# Mutation rounds for a 79-residue minibinder against a bacterial nucleotidyl transferase domain

The target was the polymerase nucleotidyl transferase domain-containing protein from Bacteroidia.

Target sequence: MDKSEILQAIKTTAKQIMPSGTRVILFGSQARGDAREDSDWDILILLNKEKLDNSDHDNYSYPLFELGWNINAQIHPMLYTTKDWLKRKFSILYKNVEQEGIELC

Starting binder sequence: SNEEIKKLKKLFRKFMRSDGRSSRPFVKELIESIKEILEGDNAESKKKALAILKVLLKILRHKSHYNEFEAIQDILAAQ

Predicted complex (target, then binder):
């Protein structure tokens, strides 16, 4: 699969599984355009709820890990609530996502 | 085999649900299961096991599982 096909697969999967109000953001080298051939697909998932529960990884991050394994791409979803993400607003990660992040849905 | 990979994915899901100290037994079991697959002869199973191992390495970079992190690095370097 080429990069555009991988990106479309990520978008399609995210639209199928994410609840309303969820933000899914591509960041890192794939978003900047400086990815190597073996670079990860860094995906931030922001759930619109107060705190994560036991099933949220099974429902919202694991399907993206499994997509990567099925299409031979390294997809790395990171799962936060919007509230917990805002607590990190002074971090380098937060700044990088603000500067380079691409909304996928 | 498909059965070995199914077990590995199930264990990965258990790891993803766990936190702190409760995750370490799952990480250790993941590493041992991957090593057994890598010692076998099934190329497709090895490829999938390595893909899972690389994801695990990236996750552990941000956790205090230093011994497991080094063990994974050693396994990947030997491939």
């Amino acid at each position: 699969m080429d990069k555009s096909e991988i990106l479309q697969a990520i978008k399609t999967t995210a639209k199928q599984i994410m609840p309303s109000g969820t933000r899914v953001i591509l960041f890192g080298s794939q978003a900047r355009g400086d990815a190597r051939e073996d670079s990860d697909w860094d995906i931030l998932i922001l759930l619109n709820k107060e705190k994560l529960d036991n099933s949220d990884h099974d429902n919202y991050s694991y399907p993206l890990f499994e997509l990567g394994w099925n299409i031979n791409a390294q997809i790395h979803p990171m799962l936060y609530t919007t509230k917990d993400w805002l607590k990190r607003k002074f971090s380098i990660l937060y700044k990088n996502v603000e500067q380079e992040g691409i909304e996928l849905c | 085999s498909n059965e070995e990979i199914k077990k590995l994915k199930k264990l990965f899901r258990k790891f993803m649900r766990s936190d702190g100290r409760s995750s370490r037994p799952f990480v250790k079991e993941l590493i041992e299961s991957i090593k057994e697959i890598l010692e076998g002869d099934n190329a497709e199973s090895k490829k999938k096991a390595l893909a899972i191992l690389k994801v695990l390495l990236k996750i552990l970079r941000h956790k205090s599982h230093y011994n497991e992190f080094e063990a994974i690095q050693d396994i990947l370097a030997a491939q």

All structures and binding effects reported here came from computation; none was measured.

## Round 1: Arg13→Gln / Lys54→Arg / Ser64→Gly

With Arg13→Gln / Lys54→Arg / Ser64→Gly, the design scored above the starting binder and became the current lead, carrying all three mutations. On helix 1, binder Gln13 rested on target Tyr62 just as Arg13 had. On helix 3, Lys54 had lain against target Gln74; Arg54 instead hydrogen-bonded to it through its own backbone. Position 64, in a loop, had no steady target contact with either residue. Binder Ile59 also gained contact with target His76, a nonpolar addition that may have helped, though the three mutations could not be separated.

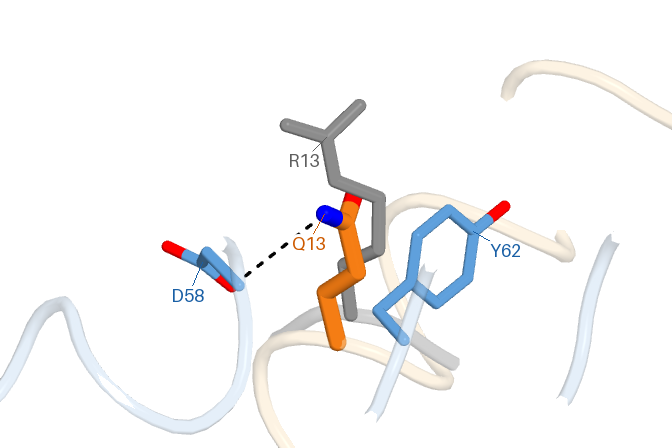
Close-up of Arg13→Gln, with the old side chain in gray, the new one in orange and target residues Asp58 and Tyr62 in blue. The close-ups each come from a single predicted structure, whose polar contacts are dashed; some don't hold up in repeat predictions, and the text doesn't count them.

## Round 2: Lys9→Arg / Gln13→Met / Lys58→Leu

The variant with Lys9→Arg / Gln13→Met / Lys58→Leu scored far below the current lead, which was retained. In the lead, binder Lys9 paired with target Glu66 and lay against Trp69, Gln13 touched Tyr62, and Lys58 formed salt bridges with Asp40 and Asp42 while covering His76. The model gave no reliable placement for the variant, so its new contacts are unknown. One likely factor was Leu58, which has no charge to offer the two aspartates.

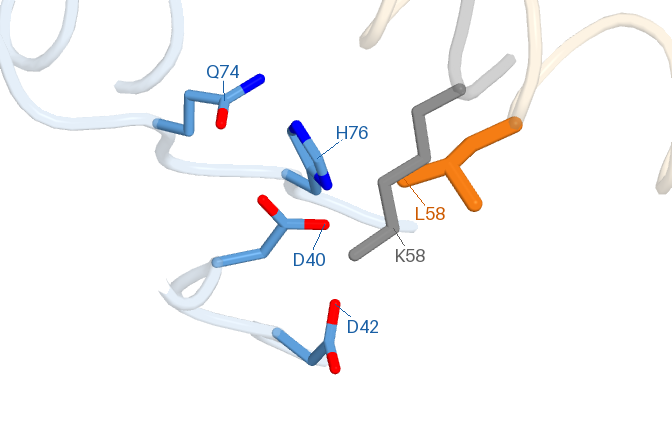
Close-up of Lys58→Leu, with target residues Asp40, Asp42, Gln74 and His76.

## Round 3: Ile52→Val / Lys58→Val / His65→Gln

Ile52→Val / Lys58→Val / His65→Gln left the design far inferior by the score, and the current lead stayed in place. On helix 3, binder Val52 kept the contact with target Trp69 and added Phe65. Val58 still touched His76 but lost both salt bridges, to Asp40 and Asp42. Loop position 65 met nothing steady before or after. Elsewhere, binder Phe12 let go of Tyr62 and Trp69, while Ile5 and Met16 picked up new neighbors. The lost charge pairing at position 58 probably contributed.

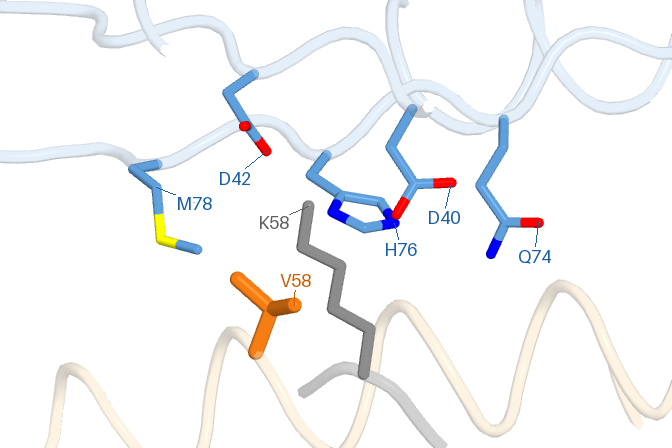
Close-up of Lys58→Val, with target residues Asp40, Asp42, Gln74, His76 and Met78.

## Round 4: Arg17→Asn / Ala51→Asp / Ile52→Trp

Arg17→Asn / Ala51→Asp / Ile52→Trp was tried next, and the result scored far below the current lead, which did not change. Binder Arg17, on helix 1, had formed a salt bridge with target Asp58. On helix 3, Ala51 grazed Trp69 and Ile52 lay firmly against it. No trustworthy pose emerged for the variant. Asparagine is uncharged and could not have restored the pairing with Asp58, which may be part of the reason; the shares of the other two mutations remain unknown.

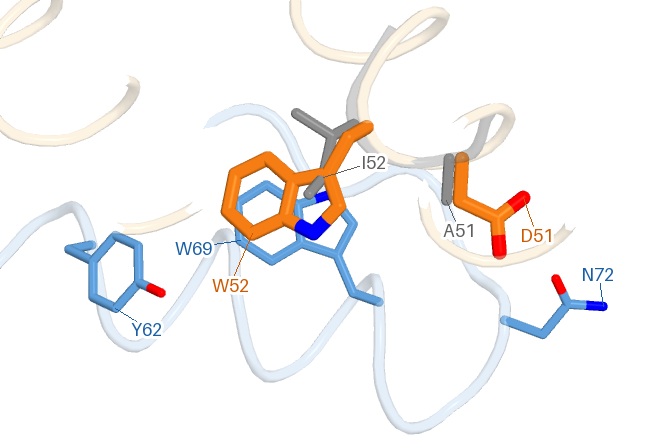
Close-up of Ile52→Trp and Ala51→Asp, the variant laid onto the earlier design's pose, with target residues Tyr62, Trp69 and Asn72.

## Round 5: Gln13→Phe / Arg17→Ala / Val55→Ile

By the score, the design with Gln13→Phe / Arg17→Ala / Val55→Ile was far inferior to the current lead, which was kept. The residues replaced were Gln13, resting on target Tyr62; Arg17, paired with Asp58; and Val55, a helix 3 residue set against Phe65. The variant's position on the target could not be modelled with confidence. Alanine, like the asparagine of the previous round, removed the positive charge facing Asp58, a plausible but unisolated cause.

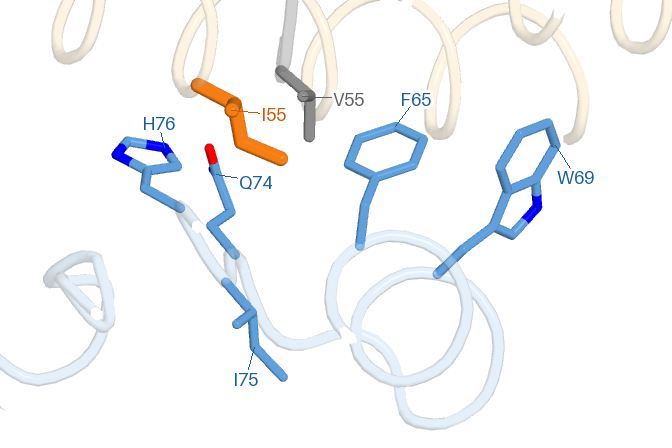
Close-up of Val55→Ile, with target residues Phe65, Trp69, Gln74, Ile75 and His76.

## Round 6: Phe12→Met / Gln13→Arg / Asp41→Lys

Carrying Phe12→Met / Gln13→Arg / Asp41→Lys, the design scored far below the current lead, so none of the three was adopted. Binder Phe12 had spanned target Tyr62, Phe65 and Trp69; Met12 held only Phe65. Arg13 kept Tyr62 and gained a salt bridge with Asp58, while loop position 41 had no steady contact either way. The salt bridge from Lys9 to Glu66 also disappeared. Losing an aromatic ring among aromatic target residues may have cost more than the new charge pair returned.

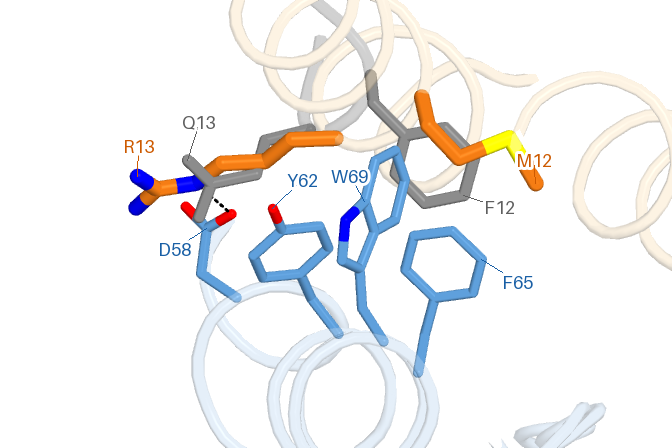
Close-up of Phe12→Met and Gln13→Arg, with target residues Asp58, Tyr62, Phe65 and Trp69.

## Round 7: Phe12→Ile / Lys14→Gln / Lys58→Val

Phe12→Ile / Lys14→Gln / Lys58→Val scored far below the current lead, which remained the reference. The mutations affected binder Phe12, in contact with target Tyr62, Phe65 and Trp69, and Lys58, bonded to Asp40 and Asp42 and lying on His76. Lys14, also on helix 1, had no steady target contact. The variant's pose was too uncertain to read. Replacing both an aromatic anchor and a charged one with aliphatic side chains is a reasonable explanation, though not a proven one.

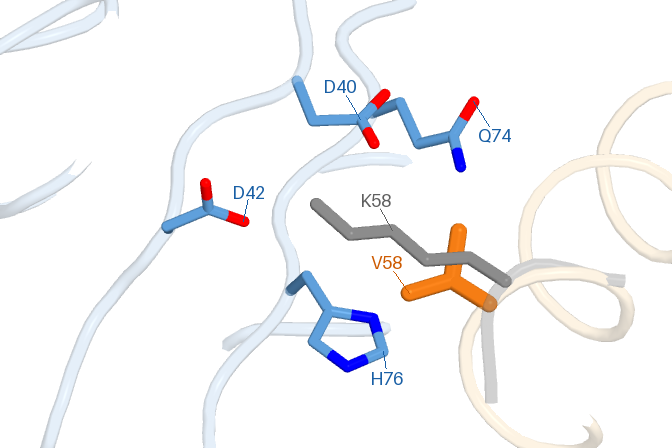
Close-up of Lys58→Val, the variant laid onto the earlier design's pose, with target residues Asp40, Asp42, Gln74 and His76.

## Round 8: Glu4→Gln / Met16→Ile / Ile52→Val

The combination Glu4→Gln / Met16→Ile / Ile52→Val was far inferior by the score, and the current lead was left unaltered. Its contacts hardly suggested this. On helix 1, binder Ile16 kept target His57 and Phe65 and added Tyr62; on helix 3, Val52 still lay against Trp69. Position 4 had no steady partner before or after. The listed contacts therefore do not explain the drop, and the three mutations were not separated.

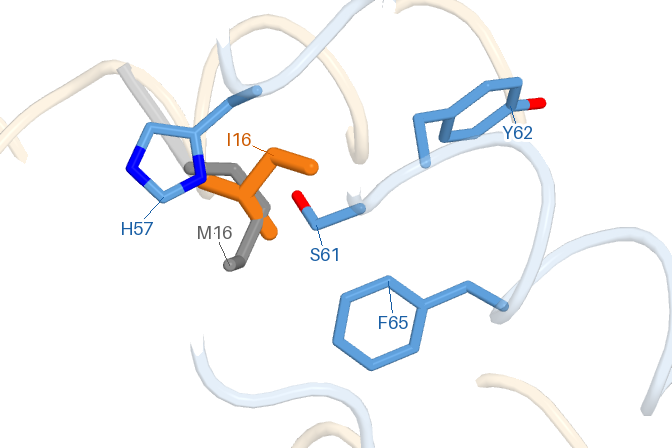
Close-up of Met16→Ile, with target residues His57, Ser61, Tyr62 and Phe65.

## Round 9: Lys10→Ser / Phe12→Met / Lys58→Val

Lys10→Ser / Phe12→Met / Lys58→Val put the design far below the current lead in score, and it was set aside. Binder Lys10, on helix 1, had no steady target contact. Phe12 had covered Tyr62, Phe65 and Trp69, and Lys58 had linked to Asp40 and Asp42 beside His76. Where the variant's side chains would sit was unclear from the model. As valine cannot pair with aspartate, the missing charge at position 58 was again a likely contributor.

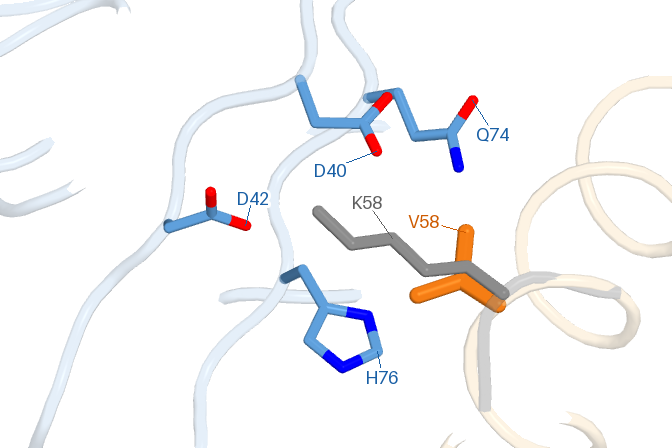
Close-up of Lys58→Val, the variant laid onto the earlier design's pose, with target residues Asp40, Asp42, Gln74 and His76.

## Round 10: Phe15→Leu

Phe15→Leu, made alone, scored far below the current lead, which was kept. Neither binder Phe15 nor Leu15, on helix 1, had a steady contact with the target. The only recorded gain was Arg17 lying against target Asp58. Interface contacts therefore do not account for the fall. Phe15 may instead have supported the binder's own fold, with the smaller leucine filling less space.

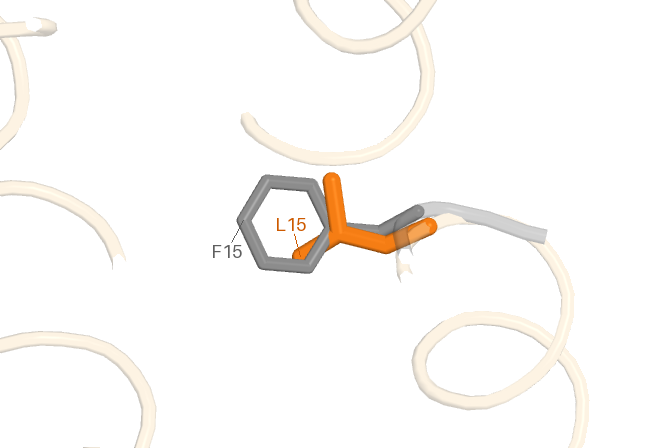
Close-up of Phe15→Leu, where no target residue is close enough to be drawn.

## Round 11: Asp41→Lys / Lys47→Gln / Ala51→Met

With Asp41→Lys / Lys47→Gln / Ala51→Met, the design scored above the current lead and replaced it, all three mutations being carried forward. On helix 3, binder Ala51 had only grazed target Trp69. Met51 lay against Trp69, Asn72 and Ala73, and its backbone hydrogen-bonded to Gln74. Gln47 formed a hydrogen bond with Asn72, where Lys47 had made no steady contact. Position 41 still had none. Methionine's longer nonpolar side chain probably suited this surface, but the gain belongs to the trio.

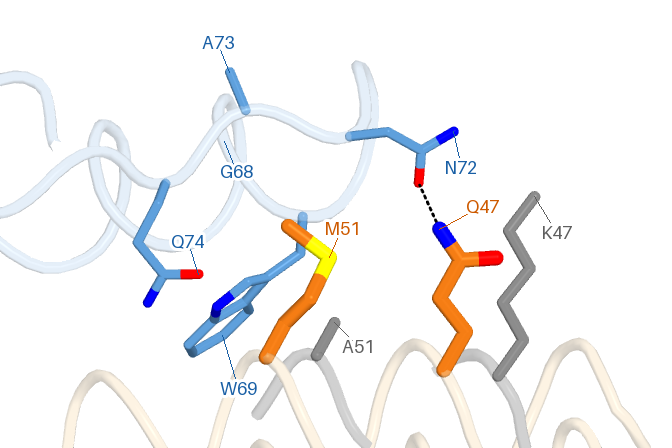
Close-up of Ala51→Met and Lys47→Gln, with target residues Gly68, Trp69, Asn72, Ala73 and Gln74.

## Round 12: Lys58→Val

Lys58→Val, this time on its own, was inferior by the score to the current lead, which stayed. Binder Val58 remained against target His76, but the salt bridges with Asp40 and Asp42 were gone. So was the one between binder Lys9 and target Glu66, farther along the interface. With no other mutation present, the drop can be assigned to this position, and loss of the positive charge is the simplest inference.

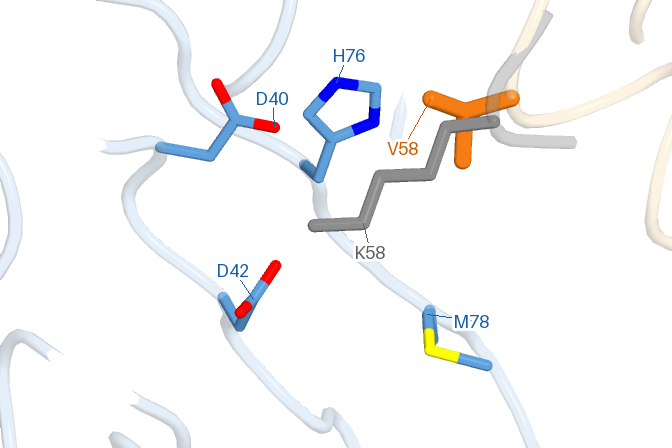
Close-up of Lys58→Val, with target residues Asp40, Asp42, His76 and Met78.

## Round 13: Gln13→Trp / Ile52→Val / His62→Tyr

Adding Gln13→Trp / Ile52→Val / His62→Tyr gave a design that scored below the current lead and was not adopted. Binder Trp13 touched target Ser61, Tyr62 and Phe65, more than Gln13 had, and Val52 kept Trp69. Position 62, on helix 3, had no steady contact before or after. The whole pose shifted, however: Phe12 lost Tyr62, and Met16 lost His57 and Phe65. Bulky Trp13 may have displaced these neighbors, though the round did not isolate it.

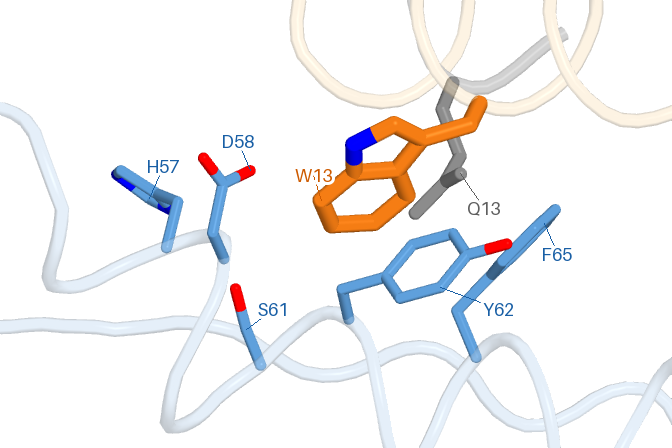
Close-up of Gln13→Trp, the old binder laid onto the new pose, with target residues His57, Asp58, Ser61, Tyr62 and Phe65.

## Round 14: Gln13→Met / Met51→Lys / Arg54→Lys

Gln13→Met / Met51→Lys / Arg54→Lys yielded a score far below that of the current lead, which was unchanged. Binder Met13 reached target His57 and Asp58 as well as Tyr62, and Lys54 sat more firmly on Gln74 than Arg54 had. At position 51, though, the contacts with Trp69 and Ala73 and the backbone hydrogen bond to Gln74 gave way to a single hydrogen bond with Asn72. A charged lysine probably suited this partly nonpolar patch less well than methionine.

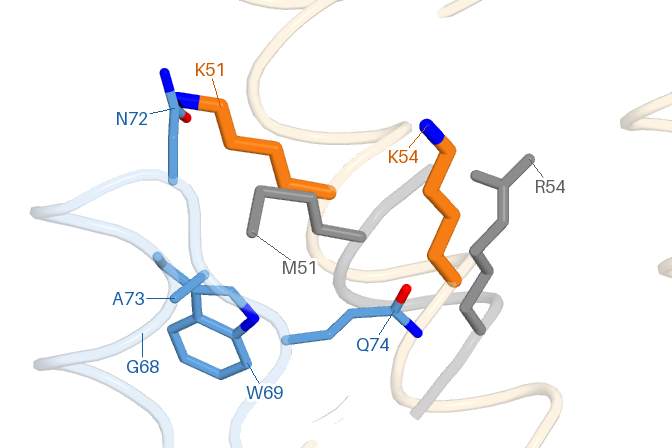
Close-up of Met51→Lys and Arg54→Lys, with target residues Gly68, Trp69, Asn72, Ala73 and Gln74.

## Round 15: Met16→Val

The single mutation Met16→Val scored below the current lead, so methionine was retained. Binder Val16 still touched target His57 and Phe65. Two hydrogen bonds even appeared nearby, from the Lys9 backbone to Tyr62 and between Gln13 and Asp58. The contact list thus does not explain the loss; valine's smaller size may have left the site less well filled.

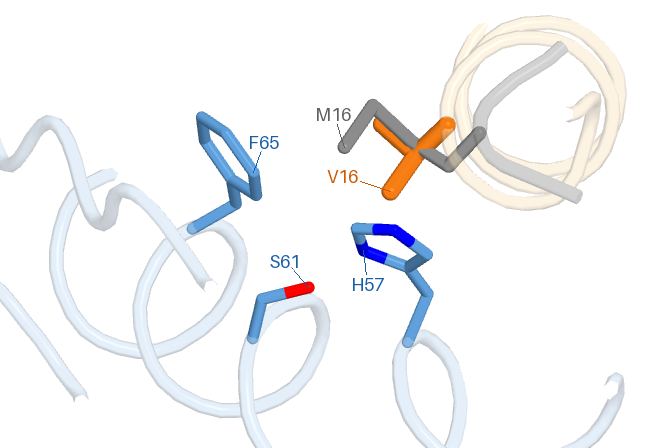
Close-up of Met16→Val, with target residues His57, Ser61 and Phe65.

## Round 16: Lys9→Phe / Gln13→Ile / His62→Tyr

Lys9→Phe / Gln13→Ile / His62→Tyr was far inferior to the current lead by the score, and the lead was kept. Binder Lys9 had combined a salt bridge to target Glu66 with contact on Trp69, while Gln13 rested on Tyr62 and His62 had no steady partner. The variant produced no pose firm enough to interpret. Phenylalanine could still have met Trp69 but not paired with Glu66, which may have mattered.

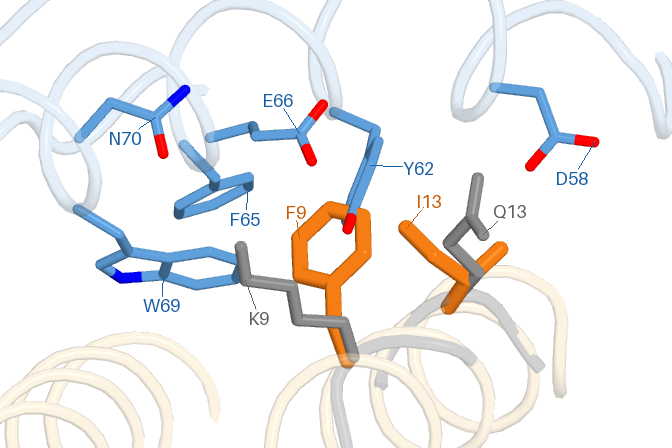
Close-up of Lys9→Phe and Gln13→Ile, the variant laid onto the earlier design's pose, with target residues Asp58, Tyr62, Phe65, Glu66, Trp69 and Asn70.

## Round 17: Ile37→Ala

Ile37→Ala, another single mutation, scored above the current lead and was carried forward as the new one. Position 37 lies on helix 2 and had no steady target contact with either residue. Changes appeared elsewhere: binder Ile5 met target Trp69 and Lys9 touched Tyr62 and Glu66, while Phe12 lost Tyr62 and Trp69 and Met16 lost His57. The effect was presumably indirect, perhaps because the smaller alanine altered packing within the binder.

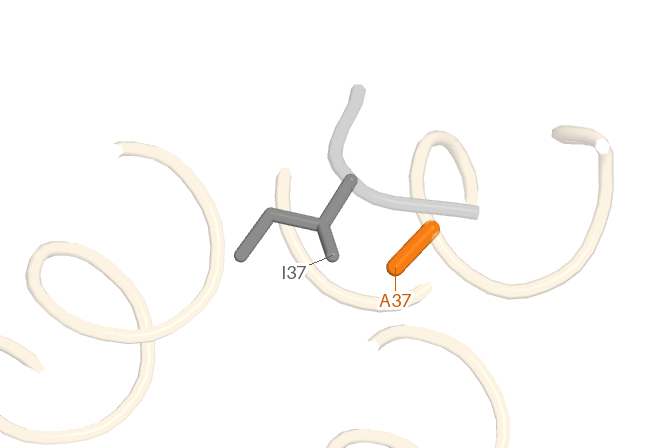
Close-up of Ile37→Ala, where no target residue is close enough to be drawn.

## Round 18: Met51→Gln / Arg54→Met / Val55→Lys

Met51→Gln / Arg54→Met / Val55→Lys scored far below the current lead, which was left as it stood. In that lead, binder Met51 lay against target Phe65, Gly68, Trp69, Asn72 and Gln74, with a backbone hydrogen bond to Gln74. Arg54 paired with Asp40 and touched Gln74; Val55 met Phe65 and His76. The variant could not be placed dependably. Exchanging nonpolar side chains for polar or charged ones at 51 and 55, and the reverse at 54, probably mismatched the surface.

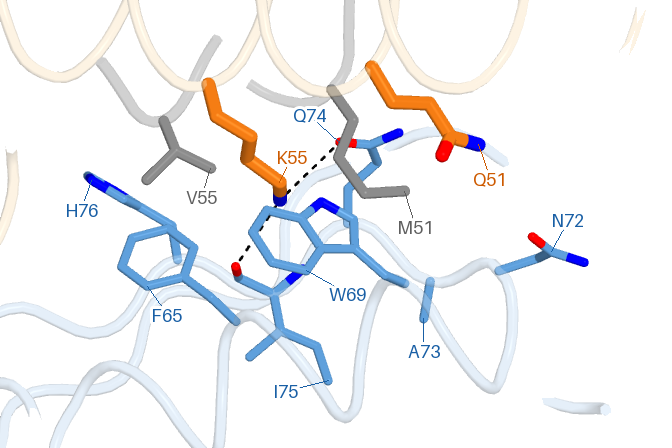
Close-up of Met51→Gln and Val55→Lys, with target residues Phe65, Trp69, Asn72, Ala73, Gln74, Ile75 and His76.

## Final design

The best design overall was the one from round 17, which scored far above the starting binder.

Final binder sequence: SNEEIKKLKKLFQKFMRSDGRSSRPFVKELIESIKEALEGKNAESKQKALMILRVLLKILRHKGHYNEFEAIQDILAAQ

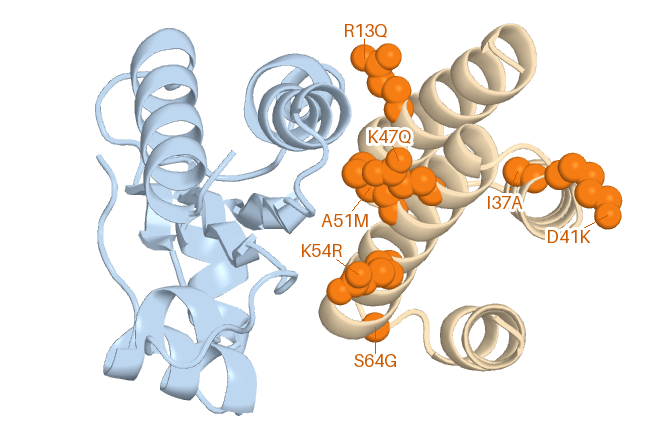
The whole final complex, with the target in pale blue, the binder in pale orange and the side chains that differ from the start as orange spheres.

## What this target wants from a binder

The predictions favor a binder that matches two kinds of surface: acidic residues, and a patch rich in aromatic side chains. Lysine at position 58, facing target Asp40 and Asp42, has the clearest support, since valine there scored lower even alone. Positive charge also appears useful at 9, 17 and 54, opposite Glu66, Asp58 and Asp40, but substitutions there were tested only in groups.

Against Tyr62, Phe65 and Trp69, the predictions favor Phe12, Met16, Ile52 and Val55. Only Met16 was tested alone, against valine; its other replacement, isoleucine, came in a losing group. Position 51 seems to want a long, nonpolar side chain: methionine arrived in a winning trio, while lysine and glutamine appeared in losing ones. Gln13 is the preferred choice so far, as every replacement for it came in a losing combination, including arginine with its extra salt bridge.

Residues away from the target matter too. Phe15 is best kept, and alanine is favored at 37. What to avoid, on this evidence, is removing the charge at 58, trimming Met16 to valine, or judging a mutation by its number of contacts alone, since several variants gained contacts and still scored lower.